# Mutating a minibinder against a SurA domain protein from Flexistipes

Target sequence: MLALFLVQSPLNAQIIDKILAVVGDEVITKYEVESFNPERVKQIYSIENEEKKDKILQEYYDNVLDFLVKQYKIEIAAKREGVEVTEAETNAALQDVLTKNNVSMMQLKSALKERGLTLAKYKWQIKMDILKSRIMSRIIAPMVVVTNEDIRDYIDEHPEMDLSDKYELRMIEVKNKDEFKKMKDYLESHSFSDTAIKFSKAASAKSGGYIGFVSPDQVAEVIQKKLENAKAGDVFRVNNDNSIQLFKVESFSSKYDVDNKTREEIVSKIREKKLQNVYENWLEEHSETIYVKYKY

Starting binder: MKKISLEELKKRFREYLKKYPGYNPSAILDEIRDLLEEAKKGLDPEEIKKFLEEELEKYYFDYPSFKYYFIIFFIILS

Modelled complex:
Amino acid sequence: MLALFLVQSPLNAQIIDKILAVVGDEVITKYEVESFNPERVKQIYSIENEEKKDKILQEYYDNVLDFLVKQYKIEIAAKREGVEVTEAETNAALQDVLTKNNVSMMQLKSALKERGLTLAKYKWQIKMDILKSRIMSRIIAPMVVVTNEDIRDYIDEHPEMDLSDKYELRMIEVKNKDEFKKMKDYLESHSFSDTAIKFSKAASAKSGGYIGFVSPDQVAEVIQKKLENAKAGDVFRVNNDNSIQLFKVESFSSKYDVDNKTREEIVSKIREKKLQNVYENWLEEHSETIYVKYKY
Amino acid sequence: MKKISLEELKKRFREYLKKYPGYNPSAILDEIRDLLEEAKKGLDPEEIKKFLEEELEKYYFDYPSFKYYFIIFFIILS
Repeated sequence: MLALFLVQSPLNAQIIDKILAVVGDEVITKYEVESFNPERVKQIYSIENEEKKDKILQEYYDNVLDFLVKQYKIEIAAKREGVEVTEAETNAALQDVLTKNNVSMMQLKSALKERGLTLAKYKWQIKMDILKSRIMSRIIAPMVVVTNEDIRDYIDEHPEMDLSDKYELRMIEVKNKDEFKKMKDYLESHSFSDTAIKFSKAASAKSGGYIGFVSPDQVAEVIQKKLENAKAGDVFRVNNDNSIQLFKVESFSSKYDVDNKTREEIVSKIREKKLQNVYENWLEEHSETIYVKYKY
Repeated sequence: MKKISLEELKKRFREYLKKYPGYNPSAILDEIRDLLEEAKKGLDPEEIKKFLEEELEKYYFDYPSFKYYFIIFFIILS
């Protein structure tokens, strides 16, 4: 008697909306995938070559599914660690986007409608941006440390930065051993600069023998060898065919002794790479315990 | 100083995309917005829109969400 008004029809997802994947407790449907980029789907369906159309459509489905599965994994991982984004926060961020760009809600809705998109999907993307930013700031960033060794390794791996050891040199050049002895005797009671003014035959004599800063690769091999173990204040001799040279090391600057601006730029680049790597590892670890089933 | 040519716009746009960190997409897109506002001073907005449409199709498989980020750009160029 009472059963007369109810005959249950079989429900058949094949007819209306197919499940393409399950991620945790979330379901991804054919409608969700196709409505993600309806303009692109429309373009794909307009392709006349059936083999090309089928191939490109499959690539679309695979790409969008992989993206959506990853986004749901991010949400699950964040929630496990107490990171969530509220509707109010999403709405505030949406308003900030509109204000920054002098765009009205009406303009946004109209532009979305022209492309077959919805405000709900636009807000979902804003929510995911906030969530990822919070994951980075609250979870990932505290795990990242940039060390002095990291900075040295970066400099060694980036020769295009043109960073090199620098030696600040003075030099006295004399013609022969007799003049060298007289110069050395004078040097015992006078500065290297004054001695260069008095004795040096080189053009630098008037500047107290000052050469300036040089890199090891800018000088002859014999000088390079002398510099390898030199420190500030050291003096060394080089014999040439027609002269004798005496060098003084005024200072040494390591290629690792970069200025603060350059150091901050290097640290920033290392930090960005480490943040990305740590984030990917963090998500991978969470993913190992997230149920995923593709059903297509 | 100089007006941005279409070729210079394309080069700078693609350089910003190469620096896309994956975890903070809005920061790169803010820089792109500033670039597009500068480009509007010397280029036809319709040429810029055509370029953006071509880039969306090119990057679709790598960055499926880009069309949501670009909606604001298309409004600005209208």

All structures and binding outcomes described here were predicted by computer, not measured.

## 1. Pro25Gly/Lys67Phe

In the starting binder, the first template, Pro25 rested on target Asp129. Binder Lys67 lay against target Phe36, Asn37 and Leu117 and hydrogen-bonded to the Phe36 backbone.

Predicted affinity rose above the template's, and both mutations were carried forward. Gly25 only grazed Asp129, while the phenylalanine kept the lysine's partners without the hydrogen bond. A ring may suit that largely hydrophobic patch, although neither mutation was tested alone.

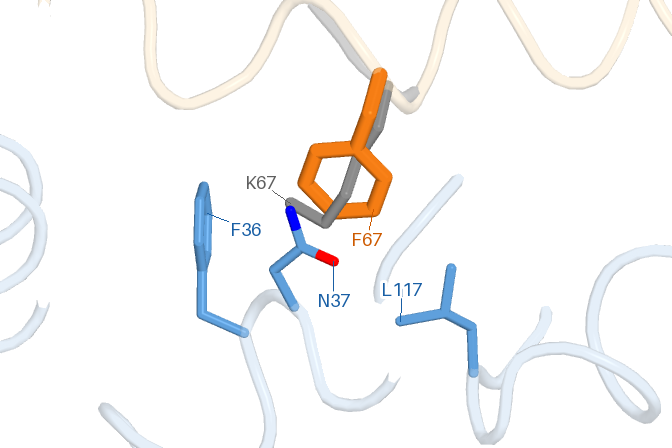
Lys67Phe, with the old side chain gray, the new one orange, and target Phe36, Asn37 and Leu117 blue. In every panel, a dashed line is a polar contact in that particular model; only those that persist from model to model count as bonds in the text.

## 2. Leu29Ile/Ser65Asp/Tyr68Arg

Binder Leu29 touched target Val97, and Ser65 touched target Phe67. Binder Tyr68 sat among target Phe36, Leu117, Lys121, Tyr122 and Gln125, hydrogen-bonding to the Phe36 backbone.

Binding was expected to decrease sharply, so the template stayed. Ile29 lost contact, while Asp65 and Arg68 formed salt bridges with target Lys132 and Asp129, respectively. These apparently could not make up for the arginine leaving Phe36 and Leu117.

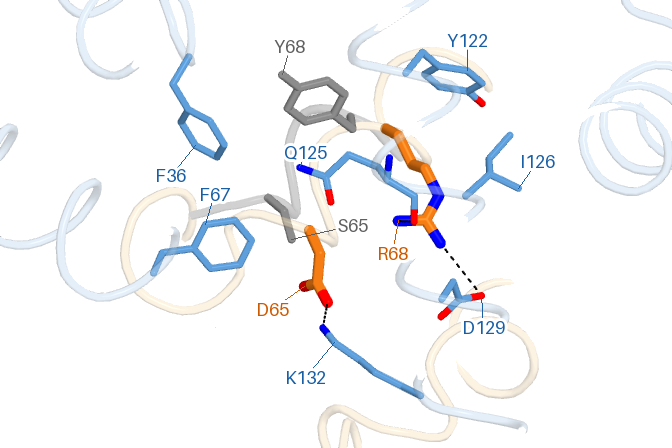
Tyr68Arg and Ser65Asp with target Phe36, Phe67, Tyr122, Asp129 and Lys132.

## 3. Pro64Asn/Tyr69Glu

Pro64, in a binder loop, leaned on target Phe36 and Phe67, and binder Tyr69 hydrogen-bonded to target Asp129.

This design gave a large predicted loss of affinity and was dropped. Asn64 only brushed target Phe67, and Glu69 found no steady partner. A polar amide probably suited the aromatic patch poorly, and Asp129 may have repelled the glutamate.

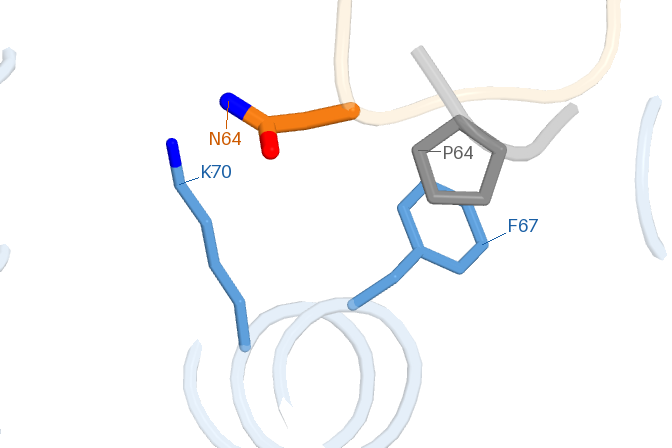
Pro64Asn with target Phe67 and Lys70, the old binder laid onto the new pose.

## 4. Pro64Leu/Phe67Ile

Binder Pro64 covered target Phe36 and Phe67, while the binder's own Phe67 met target Phe36, Asn37 and Leu117.

The pair had essentially no predicted effect on binding and was not kept. Leu64 preserved both aromatic contacts. Ile67 retained only Phe36 but gained a backbone hydrogen bond to target Gln125, so gains and losses may have balanced.

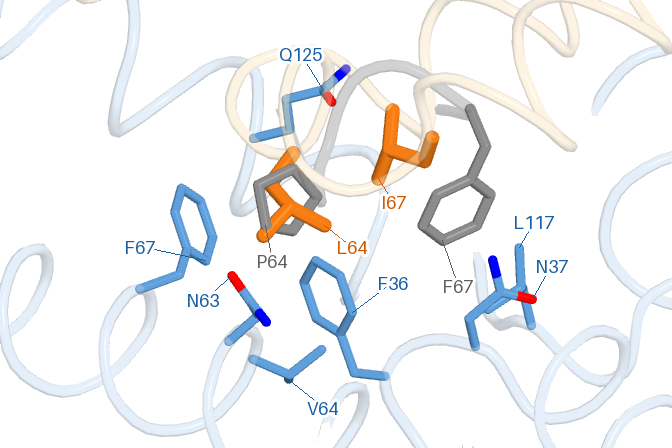
Pro64Leu and Phe67Ile with target Phe36, Asn37, Phe67, Leu117 and Gln125.

## 5. Phe67Tyr/Tyr69Phe/Phe74Pro

In the binder's fourth helix, Phe67 touched target Phe36, Asn37 and Leu117, Tyr69 bonded to target Asp129, and Phe74 grazed target Arg115.

Computed affinity stood far below that of the template, which was retained. Tyr67 hydrogen-bonded to Asn37 but left Phe36, and Phe69 lacked the hydroxyl for Asp129. Pro74 made no lasting contact and may have distorted the helix. Any of these could have contributed.

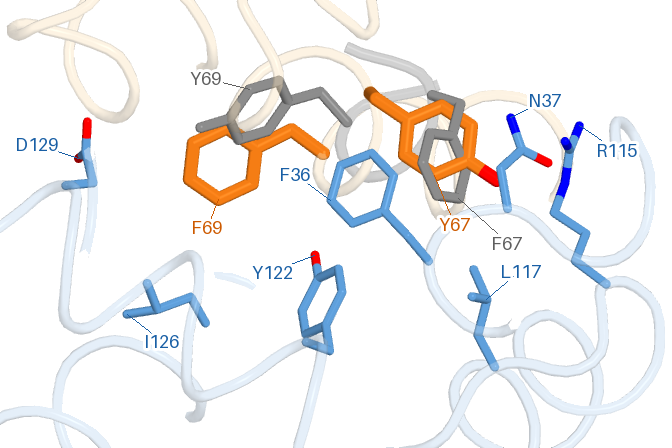
Phe67Tyr and Tyr69Phe with target Phe36, Asn37, Leu117 and Asp129.

## 6. Glu57Asp/Ile72Leu

Binder Glu57 formed a salt bridge with target Arg40, and binder Ile72 lay against target Val97 and Asn101.

Binding was expected to fall steeply, and the template stayed. The shorter Asp57 scarcely reached Arg40, Leu72 shifted to target Val103, and binder Asp30 lost its salt bridge with target Lys100. Even conservative mutations apparently disturbed the fit.

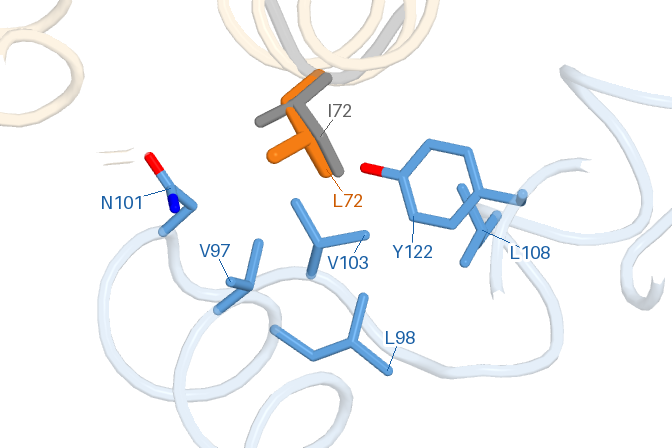
Ile72Leu with target Val97, Asn101 and Val103.

## 7. Phe61Lys/Pro64Asp/Tyr68His

Binder Phe61 touched target Glu59 and Asn63, Pro64 met target Phe36 and Phe67, and Tyr68 filled the target site around Phe36 and Leu117.

The result was a large predicted loss, and the design was discarded. Lys61 and Asp64 made little or no contact, and His68 lay against target Tyr122, Gln125 and Asp129. Withdrawing hydrophobic cover from Phe36 was a plausible cause.

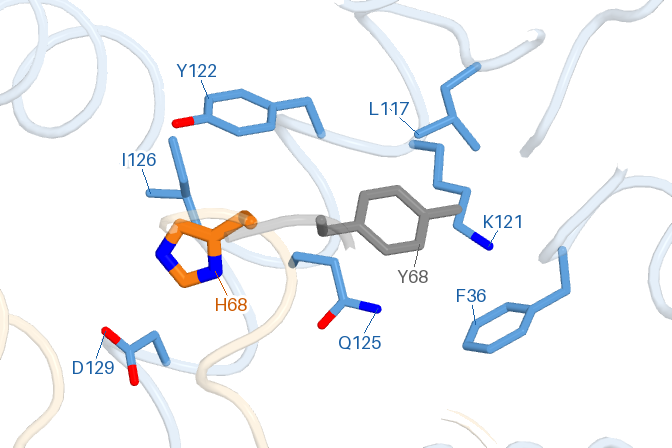
Tyr68His with target Phe36, Leu117, Tyr122, Gln125 and Asp129.

## 8. Phe61Ala/Asp62Lys/Ile75Val

Binder Phe61 rested on target Glu59 and Asn63, and binder Asp62 had no steady partner. Ile75 touched target Val103, Gln107, Leu108 and Ala111.

The mutations were predicted to be about neutral and were not adopted. Ala61 only skimmed Asn63, Lys62 stayed free, and Val75 kept Val103 and Gln107. Bulk at binder positions 61 and 75 therefore seemed dispensable.

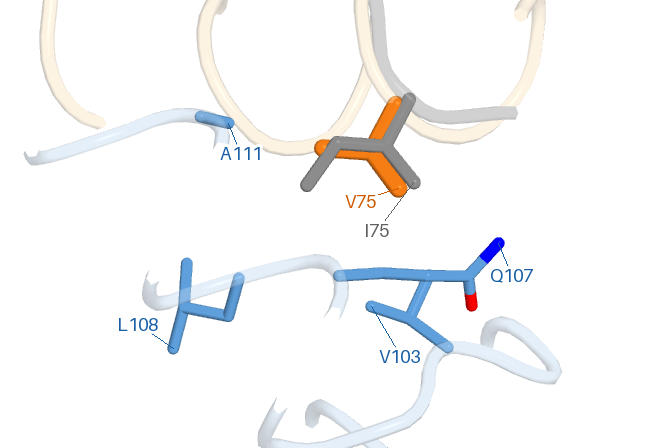
Ile75Val with target Val103, Gln107, Leu108 and Ala111.

## 9. Pro64Leu/Ile71Thr/Ile72Thr

Binder Pro64 contacted target Phe36 and Phe67, Ile71 met target Leu112 and Arg115, and Ile72 met target Val97 and Asn101.

Modelled affinity exceeded the template's, making this the new template. Leu64 kept both rings, Thr71 touched target Ala111 and Leu112, and Thr72 held Asn101 while hydrogen-bonding to target Tyr122. Threonine's hydroxyl may suit that partly polar spot, but no mutation could be credited alone.

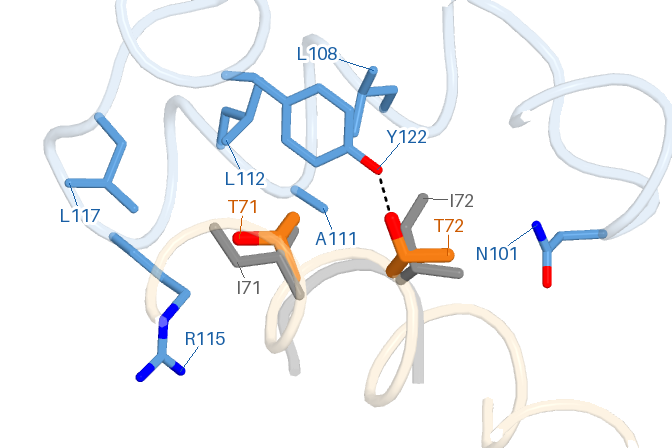
Ile71Thr and Ile72Thr with target Asn101, Ala111, Leu112 and Tyr122.

## 10. Asp30Pro/Glu57Lys/Tyr68Met

Binder Asp30 paired with target Lys100, while Glu57 now only brushed target Arg40. Binder Tyr68 held its site beside target Phe36 and also reached target Trp124.

Binding was expected to decrease greatly, leaving the template in place. No reliable pose emerged, so new contacts could not be read. Proline in a helix, a positive charge near Arg40 and loss of the tyrosine were all possible causes.

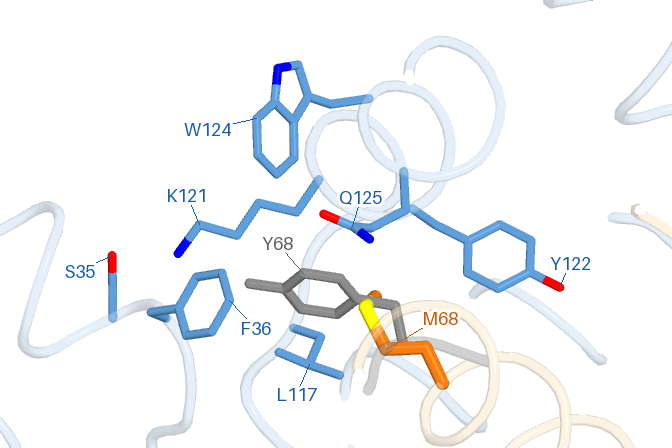
Tyr68Met with target Phe36, Leu117, Tyr122 and Trp124.

## 11. Lys18Glu/Ile76Arg

Binder Lys18 had no stable contact with the target, and binder Ile76 lightly touched target Asn101.

This design brought a large predicted loss and was set aside. Glu18 remained free and Arg76 still grazed Asn101. Binder Arg33 and Tyr60 lost some packing elsewhere, but contacts at the mutated positions did not explain the drop.

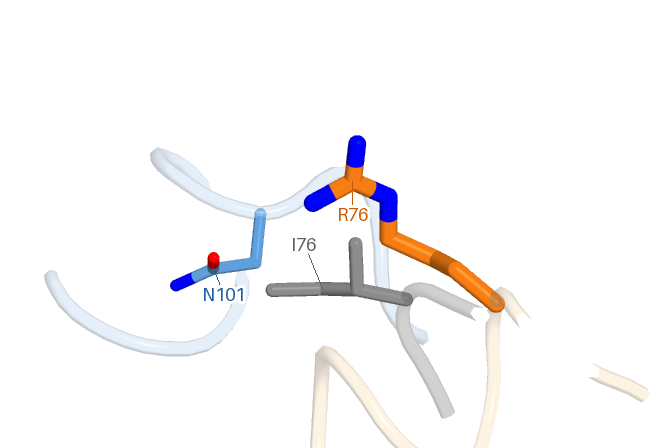
Ile76Arg with target Asn101.

## 12. Pro21Lys/Phe66Met/Ile75Val

In the binder's loops, Pro21 skimmed target Glu272 and Gln276, and Phe66 skimmed target Gln125. Binder Ile75 contacted target Val103, Leu108 and Ala111.

The combination was predicted to be favorable and became the template. Lys21 settled against Gln276, Met66 remained marginal, and Val75 touched target Val103 and Gln107. Binder Tyr20 gained a hydrogen bond to target Asp129, suggesting a better seated loop, although the responsible mutation was not isolated.

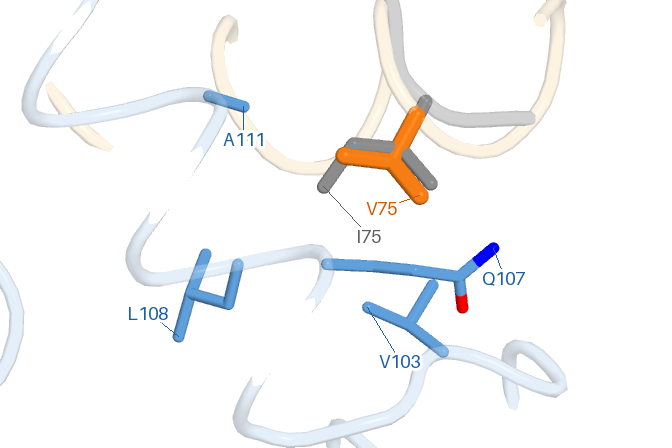
Ile75Val with target Val103, Gln107, Leu108 and Ala111.

## 13. Asp30Glu/Arg33Tyr/Val75Ile

Binder Asp30 paired with target Lys100, Arg33 lay on target Asn101, and Val75 touched target Val103 and Gln107.

Predicted affinity stood level with that of the template, which stayed. Glu30 preserved the salt bridge, Tyr33 added target Val97, and Ile75 regained target Leu108 and Ala111. Packing lost at binder Leu64, Thr71 and Thr72 may have offset these additions.

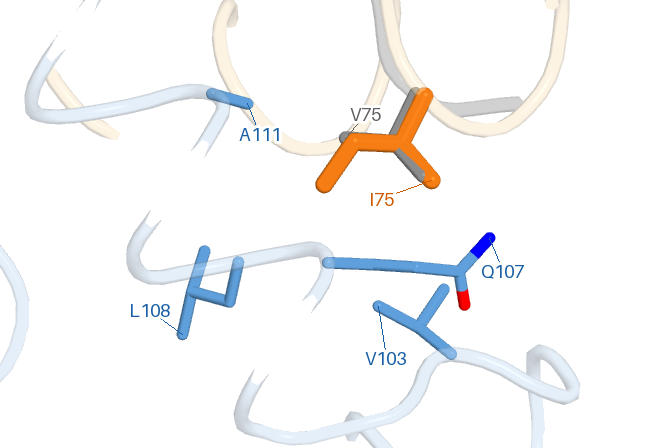
Val75Ile with target Val103, Gln107, Leu108 and Ala111.

## 14. Tyr23Leu/Met66Ile

Binder Tyr23 rested on target Lys132 and Met136 and hydrogen-bonded to target Gln276. Binder Met66 hardly touched target Gln125.

Binding was expected to decrease, and the mutations were not kept. Leu23 moved onto target Gln276 and Tyr279 without the hydrogen bond, while Ile66 stayed peripheral. Losing the tyrosine's contacts seemed the likelier cause.

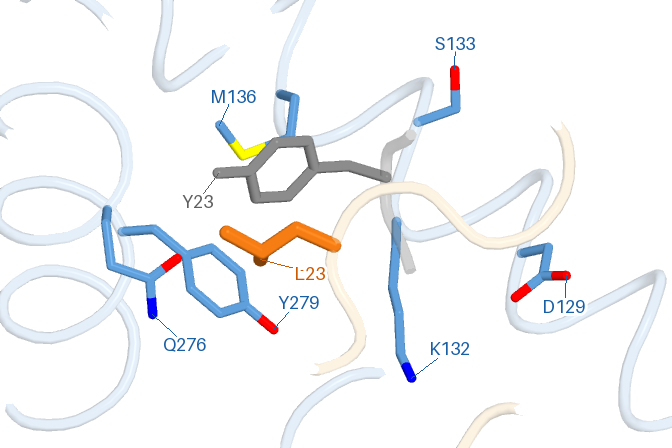
Tyr23Leu with target Lys132, Met136, Gln276 and Tyr279.

## The final design and what the target wanted

Design 12 was the best overall, with a confidently modelled interface and predicted binding far better than the start. It carried Pro21Lys/Pro25Gly/Pro64Leu/Phe66Met/Lys67Phe/Ile71Thr/Ile72Thr/Ile75Val.

Final binder: MKKISLEELKKRFREYLKKYKGYNGSAILDEIRDLLEEAKKGLDPEEIKKFLEEELEKYYFDYLSMFYYFTTFFVILS

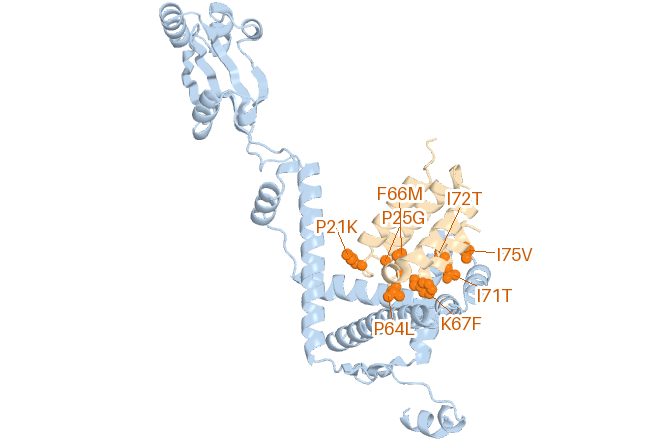
The final complex, with the target pale blue, the binder pale orange, and side chains differing from the start as orange spheres.

Because mutations came in groups, preferences at single positions remained inferences. The predictions favored an interface centered on the binder's fourth helix and the loop before it. Nonpolar side chains at binder positions 64 (proline or leucine) and 67 (phenylalanine or isoleucine) covered target Phe36. Tyrosines at 68 and 69 combined ring packing with hydrogen bonds to the target's Phe36 backbone and Asp129, and every design replacing either was predicted to bind far worse.

Around this core, the predictions favored binder Tyr23 against target Met136 and Gln276, an acid at 30 facing target Lys100, and threonines at 71 and 72, the latter bonding to target Tyr122. Position 75 accepted valine or isoleucine, and 61 tolerated alanine. They disfavored designs with polar residues at 64, new prolines within helices, or new salt bridges gained at the expense of aromatic packing.